A two-helix minibinder against the probable ECF-like sigma factor SigE

The surface covered by this binder was mostly helical. It took in two helices near the N-terminus of SigE, a probable ECF-like sigma factor from Lentisphaera, where hydrophobic side chains lay among charged ones, and it extended to helices nearer the C-terminus. Nothing was assayed: all structures and effects on binding were a model's predictions.

Target sequence: MDNDSQERFVILLGQVQPDLRRYIYSLCHNTGDTEDIFQETSLALWRKFDSYDKSQPFLNWAFRFAYFEVMKFREKAKKRQILSEETLKLLSEECQKDQDIKKDHERFLSGCVAKLDDKEKKLVKMRYSQKMTVVKINQYFGETGKKIYRALERIRFKLYACIDKHLETEGLK

Starting binder, 65 residues: SSSSISELRQELKEALLKDVAAELMKLRKKHGLSDREFMKLLIKKQEIVEEVLDVIFEEEEEEEE

Co-folded model of the target and the binder:
């Protein structure tokens, strides 16, 4: 798979993942199982992406893979008919770890936003909190051309680079 | 309106996902990641993208209350 196809897959998967997770949950009714099945589905989609027909919606193609992975998972679950006390403890501990990870990521973002200067914070607020179009932001500052577009692009890169640094430190651990 | 918030969220998400793709392709080449390792890292980075977007738009919702 070439670089353009890899980028396309990352974008497509990221765009559909909330709907794909929702679909999987509707079939298995379990948050932990949904994540496990989503991971296996994503891997299968990645390995078969060269065969994806671009004339068809990616989500519809992904639903077929997800359905198969749910059925596979249900067959394994039938063989495990009784949850032990130790299994229940493991599930409880994993839920707590997920909450701790989420709190850490929220701290990282808050710290990264705080590093933006006042002008950058105002621009982000105008664009995303006040729902102003770039055209209206240009009018507010008396600007024309791509200056506001480039400023917003630089802000997005700053935020992502900051968060990515945290991901490298903890995501490899 | 709430539809314009949804459009802005998707616009920012696509930009962040393009950056994620570029970084992951570098890491995969540098470290020789297997498909399973690559997908595990991709899913984790995509979860961070979603959490970043949630915090940004949660802050908006809190201010509107």
């Amino acid at each position: 798979m070439d670089n353009d196809s890899q980028e396309r897959f990352v974008i497509l998967l990221g765009q559909v993942q909330p709907d794909l997770r929702r679909y999987i949950y509707s079939l298995c009714h379990n948050t932990g199982d949904t994540e496990d099945i989503f991971q296996e589905t994503s891997l299968a989609l990645w390995r078969k992406f060269d065969s994806y027909d671009k004339s068809q919606p990616f989500l519809n193609w992904a639903f077929r893979f997800a359905y198969f992975e749910v059925m596979k998972f249900r067959e394994k679950a039938k063989k495990r008919q009784i949850l032990s006390e130790e299994t229940l403890k493991l599930l409880s501990e994993e839920c707590q770890k997920d909450q701790d990870i989420k709190k850490d990521h929220e701290r990282f973002l808050s710290g990264c936003v705080a590093k933006l200067d006042d002008k950058e914070k105002k621009l982000v607020k105008m664009r995303y909190s006040q729902k102003m179009t770039v055209v209206k932001i240009n009018q507010y500052f008396g600007e024309t051309g791509k200056k506001i577009y480039r400023a917003l692009e630089r802000i997005r890169f700053k935020l992502y680079a900051c968060i990515d640094k945290h991901l490298e430190t903890e995501g490899l651990k | 309106s709430s539809s314009s918030i949804s459009e802005l969220r998707q616009e920012l998400k696509e930009a962040l996902l393009k950056d994620v793709a570029a970084e992951l392709m570098k890491l995969r080449k540098k470290h020789g990641l297997s498909d399973r390792e690559f997908m595990k890292l991709l899913i984790k980075k995509q979860e961070i993208v979603e959490e970043v977007l949630d915090v940004i738009f949660e802050e908006e919702e809190e201010e509107e209350e």

Each round applied one or more swaps to the running best, initially the starting binder. Swaps were carried forward only where stated.

Round 1. E63M replaced a glutamate near the end of the binder's second helix that only grazed target Ser129. Predicted affinity was essentially unchanged, and the starting design remained the running best. The methionine found no lasting partner, suggesting that this position contributed little.

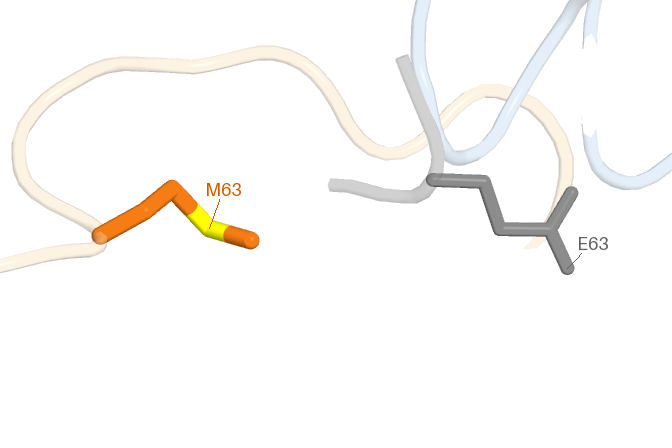
E63M, with the old side chain gray and the new one orange; target residues, blue in close-ups, were too distant to be drawn. The close-ups each come from a single predicted structure, whose polar contacts are dashed; the text goes by what most predictions agree on, which may be fewer bonds.

Round 2. R36V, L42F and I43R altered the second helix. Binder Arg36 had formed a salt bridge with target Glu40 and rested on target Leu43, while Leu42 had lain against target Phe9 and Val10, and Ile43 against target Phe38 and Gln39. The variant was inferior by the score. It could not be placed reliably on the target, so its contacts were unknown. A lost salt bridge, crowding and a charge in a hydrophobic site were all possible causes.

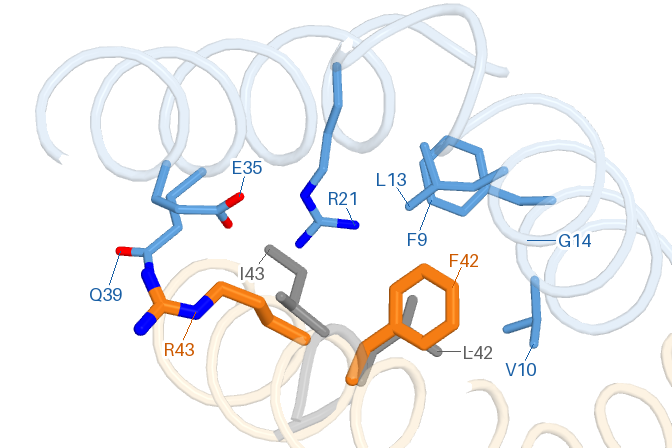
I43R and L42F laid onto the earlier pose, with target Phe9, Val10, Arg21, Glu35 and Gln39.

Round 3. M25I, Q46Y and E59A spanned both helices. Binder Met25 had touched target Asn3 and Gln6, Gln46 had hydrogen-bonded to the backbone of target Val10 and lain on target Gly14, and Glu59 had lacked a stable contact. Predicted affinity rose sharply, and all three swaps entered the running best. Ile25 met target Gln6 and Glu7, while Ala59 stayed free. Tyr46 hydrogen-bonded to the backbones of target Val10 and Gly14 and covered target Leu13, Gly14 and Gln17. Glycine leaves a helix backbone exposed, which probably suited a flat ring with a hydroxyl, although the swap was not tested alone.

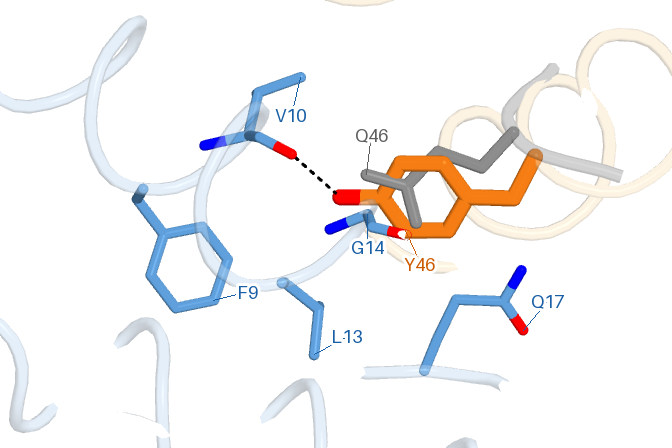
Q46Y beside target Phe9, Val10, Leu13, Gly14 and Gln17.

Round 4. The swaps were R36H, M39R and E62D. Binder Arg36 had engaged target Glu40, Leu43 and Gln81, Met39 had nestled among target Phe9, Ser42, Leu43 and Trp46, and Glu62 had held no partner. Predicted affinity fell steeply, and no dependable binding arrangement emerged. Putting a charged arginine into the methionine's largely hydrophobic pocket was a plausible cause, as was losing the salt bridge at position 36.

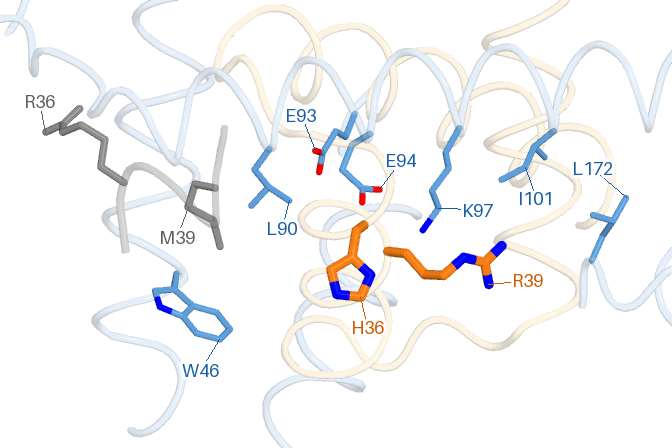
M39R and R36H laid onto the earlier pose, with target Trp46, Leu90, Glu93, Glu94 and Lys97.

Round 5. L16M, I25L and I48M exchanged one hydrophobic side chain for another. Binder Leu16 had brushed target His105, Ile25 had rested on target Gln6 and Glu7, and Ile48 on target Asp98. By the score, the result was inferior to the running best. Leu25 and Met48 kept the same partners, and Met16 had none that lasted. These small contact changes did not explain the loss.

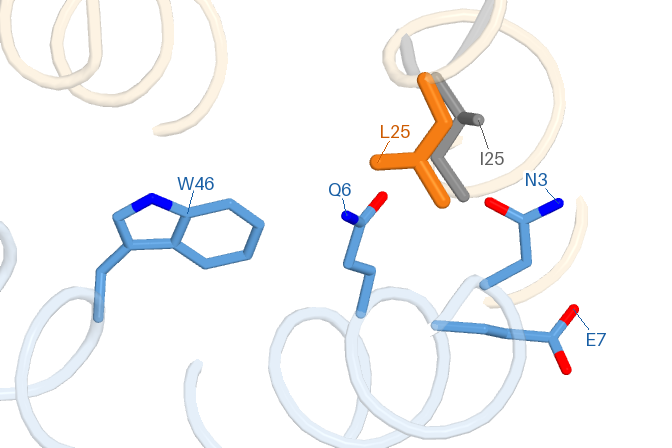
I25L beside target Asn3, Gln6, Glu7 and Trp46.

Round 6. I25L and K40R accompanied the reversion Y46Q. Binder Ile25 had touched target Gln6 and Glu7, Lys40 target Leu83, and Tyr46 the target patch around Gly14. A large fall in predicted affinity followed. Leu25 retained target Gln6, and Arg40 added target Gln39 and Leu91. Gln46 lost the packing against target Leu13 and Gln17 and the hydrogen bond to target Gly14. Together with round 3, this pointed to the tyrosine as important, without isolating it.

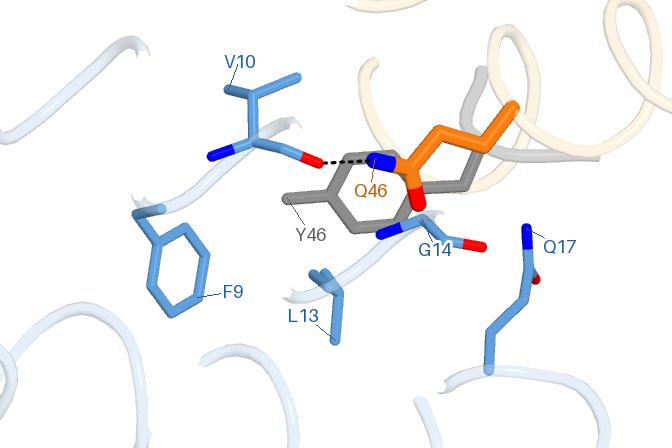
Y46Q beside target Phe9, Val10, Leu13, Gly14 and Gln17.

Round 7. E11W put a large aromatic group on the first helix, where the glutamate had made no persistent contact. Predicted affinity fell. The tryptophan did reach target Phe157, so an added hydrophobic contact was not enough. Perhaps too much of the ring remained exposed at a site better suited to a charged residue.

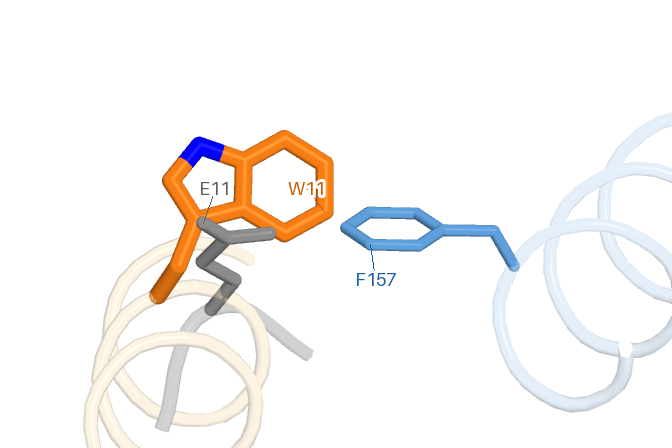
E11W beside target Phe157.

Round 8. L8M, I25L and H31Y all lay on the first helix. Binder Leu8 had touched target Arg156, Phe157 and Tyr160, and Ile25 target Gln6 and Glu7. His31 had hydrogen-bonded to target Glu86 and leaned on target Leu90. The variant was superior by the score and became the running best, with all three swaps. The binder shifted, Leu25 kept its partners, and neither Met8 nor Tyr31 held a stable contact. The contacts did not account for the gain, though it suggested that those lost were dispensable.

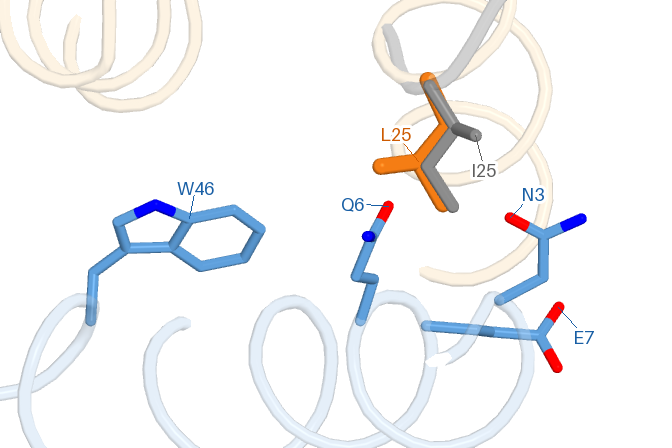
I25L with target Asn3, Gln6, Glu7 and Trp46.

Round 9. K18E, A21L and R28L changed the first helix, where Lys18 had lain against target Ile11, Ala21 against target Glu7 and Val10, and Arg28 against target Trp46. Predicted affinity fell. In a shifted pose, Leu21 kept the alanine's partners, but Glu18 only skimmed target Ile11, and Leu28 target Gln6. Extra bulk at position 21 may have pushed the helices apart, or Glu18 may have been repelled by target Glu7.

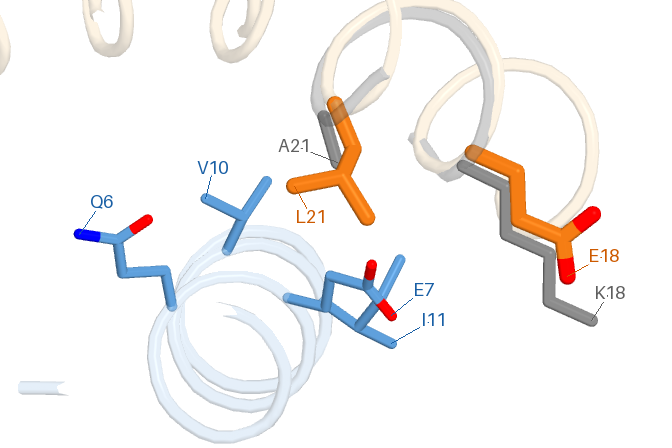
A21L and K18E beside target Gln6, Glu7, Val10 and Ile11.

Round 10. L17F, K18R and R28Q came together. Binder Leu17 had covered target Ile11 and Gly14, with Lys18 on target Ile11 and Arg28 on target Trp46. This design was inferior by the score. Phe17 kept the leucine's partners and Arg18 added target Glu7, but Gln28 made only glancing contacts. The binder moved and its Lys13 lost a hydrogen bond to the backbone of target Gly14, possibly because the larger ring needed room.

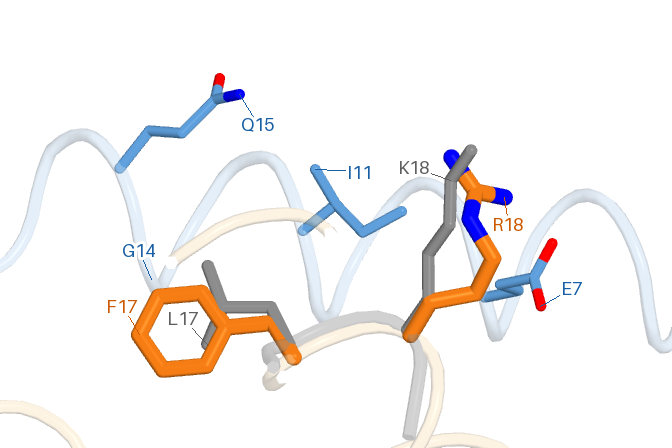
L17F and K18R beside target Glu7, Ile11, Gly14 and Gln15.

Round 11. R36H, F38Y and E50I altered the second helix. Binder Arg36 had paired with target Glu40, binder Phe38 had rested on target Trp46, and Glu50 had hydrogen-bonded to target Gln17. Predicted affinity fell heavily. The pose changed and Tyr38 added target Gln6, but His36 and Ile50 scarcely reached the target. Losing both the salt bridge and the hydrogen bond probably outweighed the new packing.

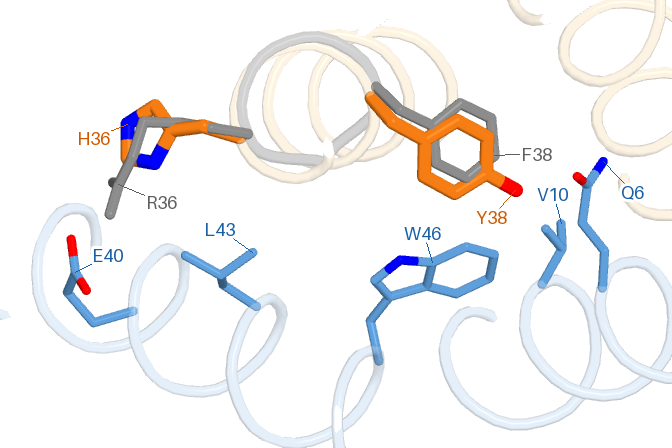
R36H and F38Y beside target Gln6, Val10, Glu40, Leu43 and Trp46.

Round 12. The swaps were Q10I, L17M and E50G. Binder Gln10 had grazed target Gln15, Leu17 had covered target Ile11 and Gly14, and Glu50 had bonded to target Gln17. By the score, the variant was far inferior. The binder shifted, leaving Met17 in loose contact and Ile10 and Gly50 without partners. Glycine may also have destabilized the second helix, but these effects could not be separated.

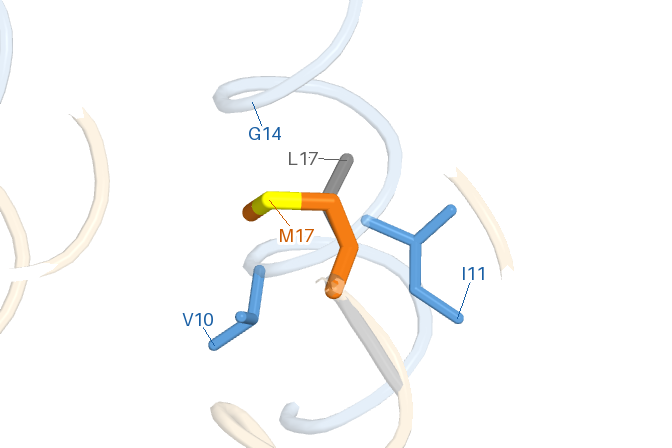
L17M beside target Val10, Ile11 and Gly14.

Round 13. L17G alone removed the side chain that had covered target Ile11 and Gly14. Predicted affinity fell sharply. Gly17 hardly met the target, and in the altered pose binder Tyr46 lost its packing against target Leu13 and its hydrogen bond to target Gly14. The leucine thus appeared to help seat the tyrosine, through its own packing, its preference for a helix, or both.

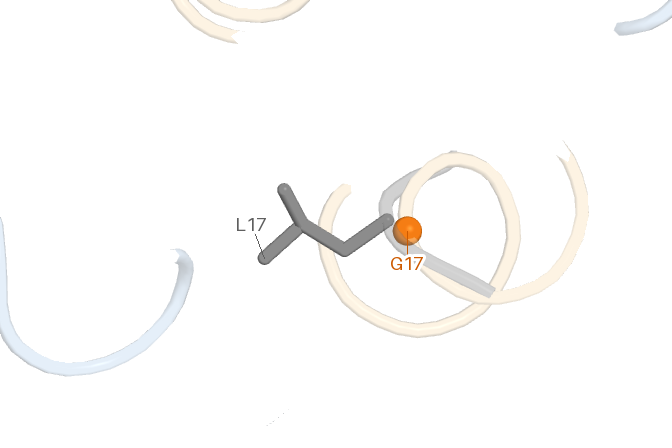
L17G, with no target residue near enough to be drawn.

Round 14. L17V, V20M and E50D changed side-chain sizes. Binder Leu17 had lain on target Ile11 and Gly14, Val20 had brushed target Val10, and Glu50 had bonded to target Gln17. The outcome was a fall in predicted affinity. With the binder displaced, Asp50 kept the hydrogen bond and Met20 reached target Tyr160, but Val17 settled on target Val10 instead. Valine was probably too short to stand in for leucine.

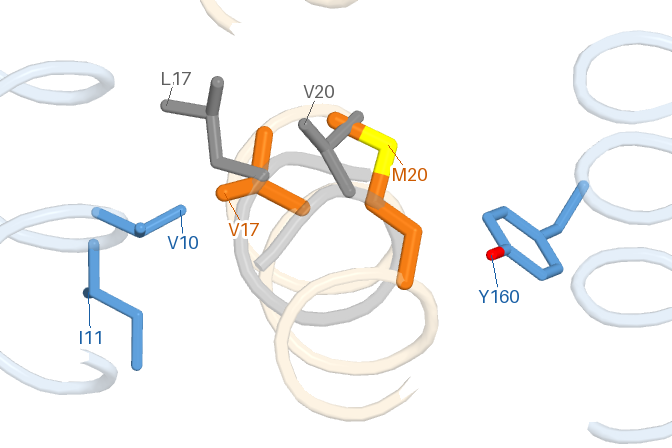
L17V and V20M beside target Val10, Ile11 and Tyr160.

Round 15. K13Y, L25K and R36Y involved both helices. Binder Lys13 had hydrogen-bonded to the backbone of target Gly14, Leu25 had touched target Gln6 and Glu7, and Arg36 had paired with target Glu40. The design proved far inferior by the score. Tyr13 preserved the backbone bond in a shifted pose, Lys25 turned to target Asn3, and Tyr36 only skimmed target Gln39 and Leu43. The missing salt bridge and the lost leucine packing were both likely contributors.

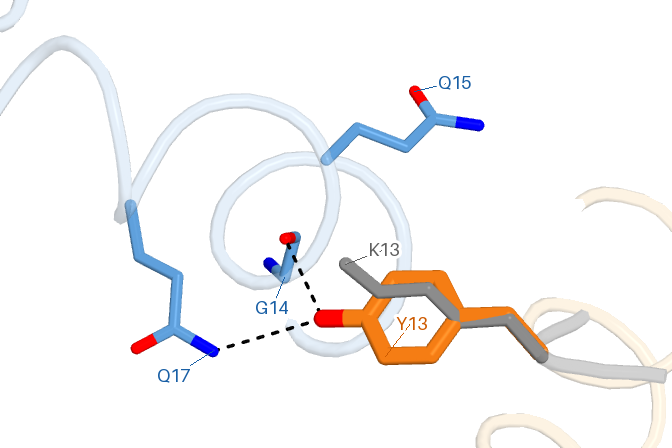
K13Y beside target Gly14, Gln15 and Gln17.

Round 16. K13H, D35M and Y46H were combined. Binder Lys13 and Tyr46 had both bonded to the backbone of target Gly14, while Asp35 had made a hydrogen bond to target Trp46 and a salt bridge with target Arg47. Predicted affinity fell by a wide margin. The binder moved, and although Met35 and His46 still packed against the target, all of those polar links were gone. His46 kept a bond to the backbone of target Val10. Packing apparently could not replace the lost interactions.

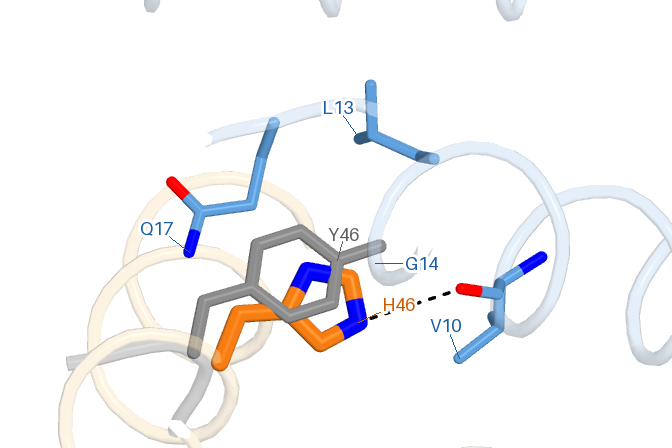
Y46H beside target Val10, Leu13, Gly14 and Gln17.

Round 17. V52T replaced a second-helix valine that had no lasting target contact in the running best. Predicted affinity rose, and the swap was carried forward. The pose shifted, with Thr52 just brushing target Ile163. A polar group of similar shape may have suited a partly exposed site, but so faint a contact did not explain the gain.

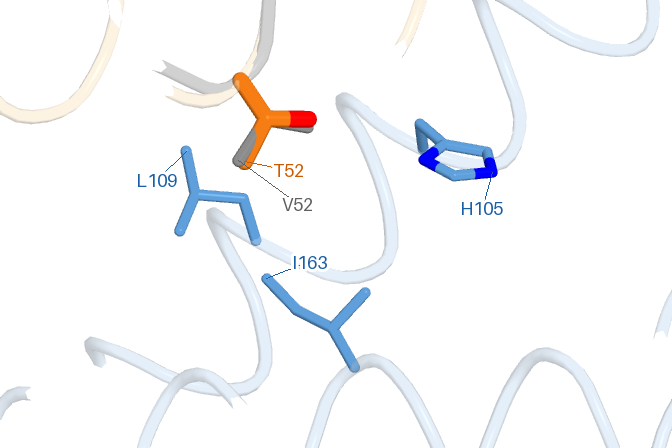
V52T beside target His105, Leu109 and Ile163.

Round 18. L42V shortened a second-helix side chain that had rested on target Val10. Predicted affinity held about level, and the running best kept its leucine. Val42 still touched target Val10, which binder Phe38 now also reached after a shift, perhaps making up for the smaller residue.

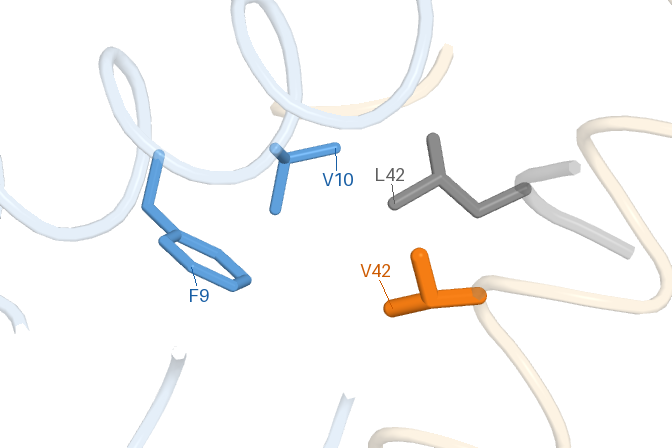
L42V beside target Phe9 and Val10.

The best design overall came from round 17 and carried L8M, M25L, H31Y, Q46Y, V52T and E59A. It was far superior to the start by the score, and its interface was predicted with confidence.

Final binder: SSSSISEMRQELKEALLKDVAAELLKLRKKYGLSDREFMKLLIKKYEIVEETLDVIFEAEEEEEE

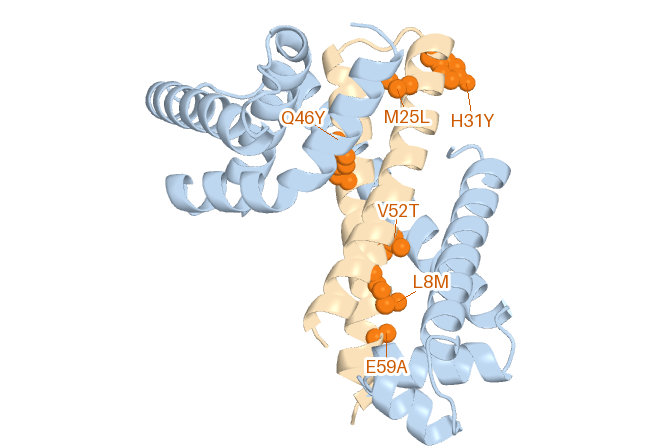
The final complex, with the target pale blue, the binder pale orange and side chains that differ from the start as orange spheres.

The predictions favored a close fit to the target helix around Val10, Ile11 and Gly14. That meant tyrosine at binder position 46, combining ring packing with backbone hydrogen bonds, and leucine at 17, whose removal alone was very costly. Around them, the favored binder kept Lys13 and Glu50 for hydrogen bonds, a small Ala21 and an aliphatic residue at 25. On the neighboring target helix, it placed hydrophobic Met39 and Phe38 against target Trp46, with Asp35 and Arg36 paired to target Arg47 and Glu40 respectively. Most of these preferences were inferred from combined swaps. Single swaps favored threonine over valine at binder position 52 and allowed leucine or valine at 42. The predictions argued against arginine at hydrophobic positions 39 and 43, glycine within the contact helices, tryptophan at 11, and trading the binder's salt bridges or hydrogen bonds for packing alone.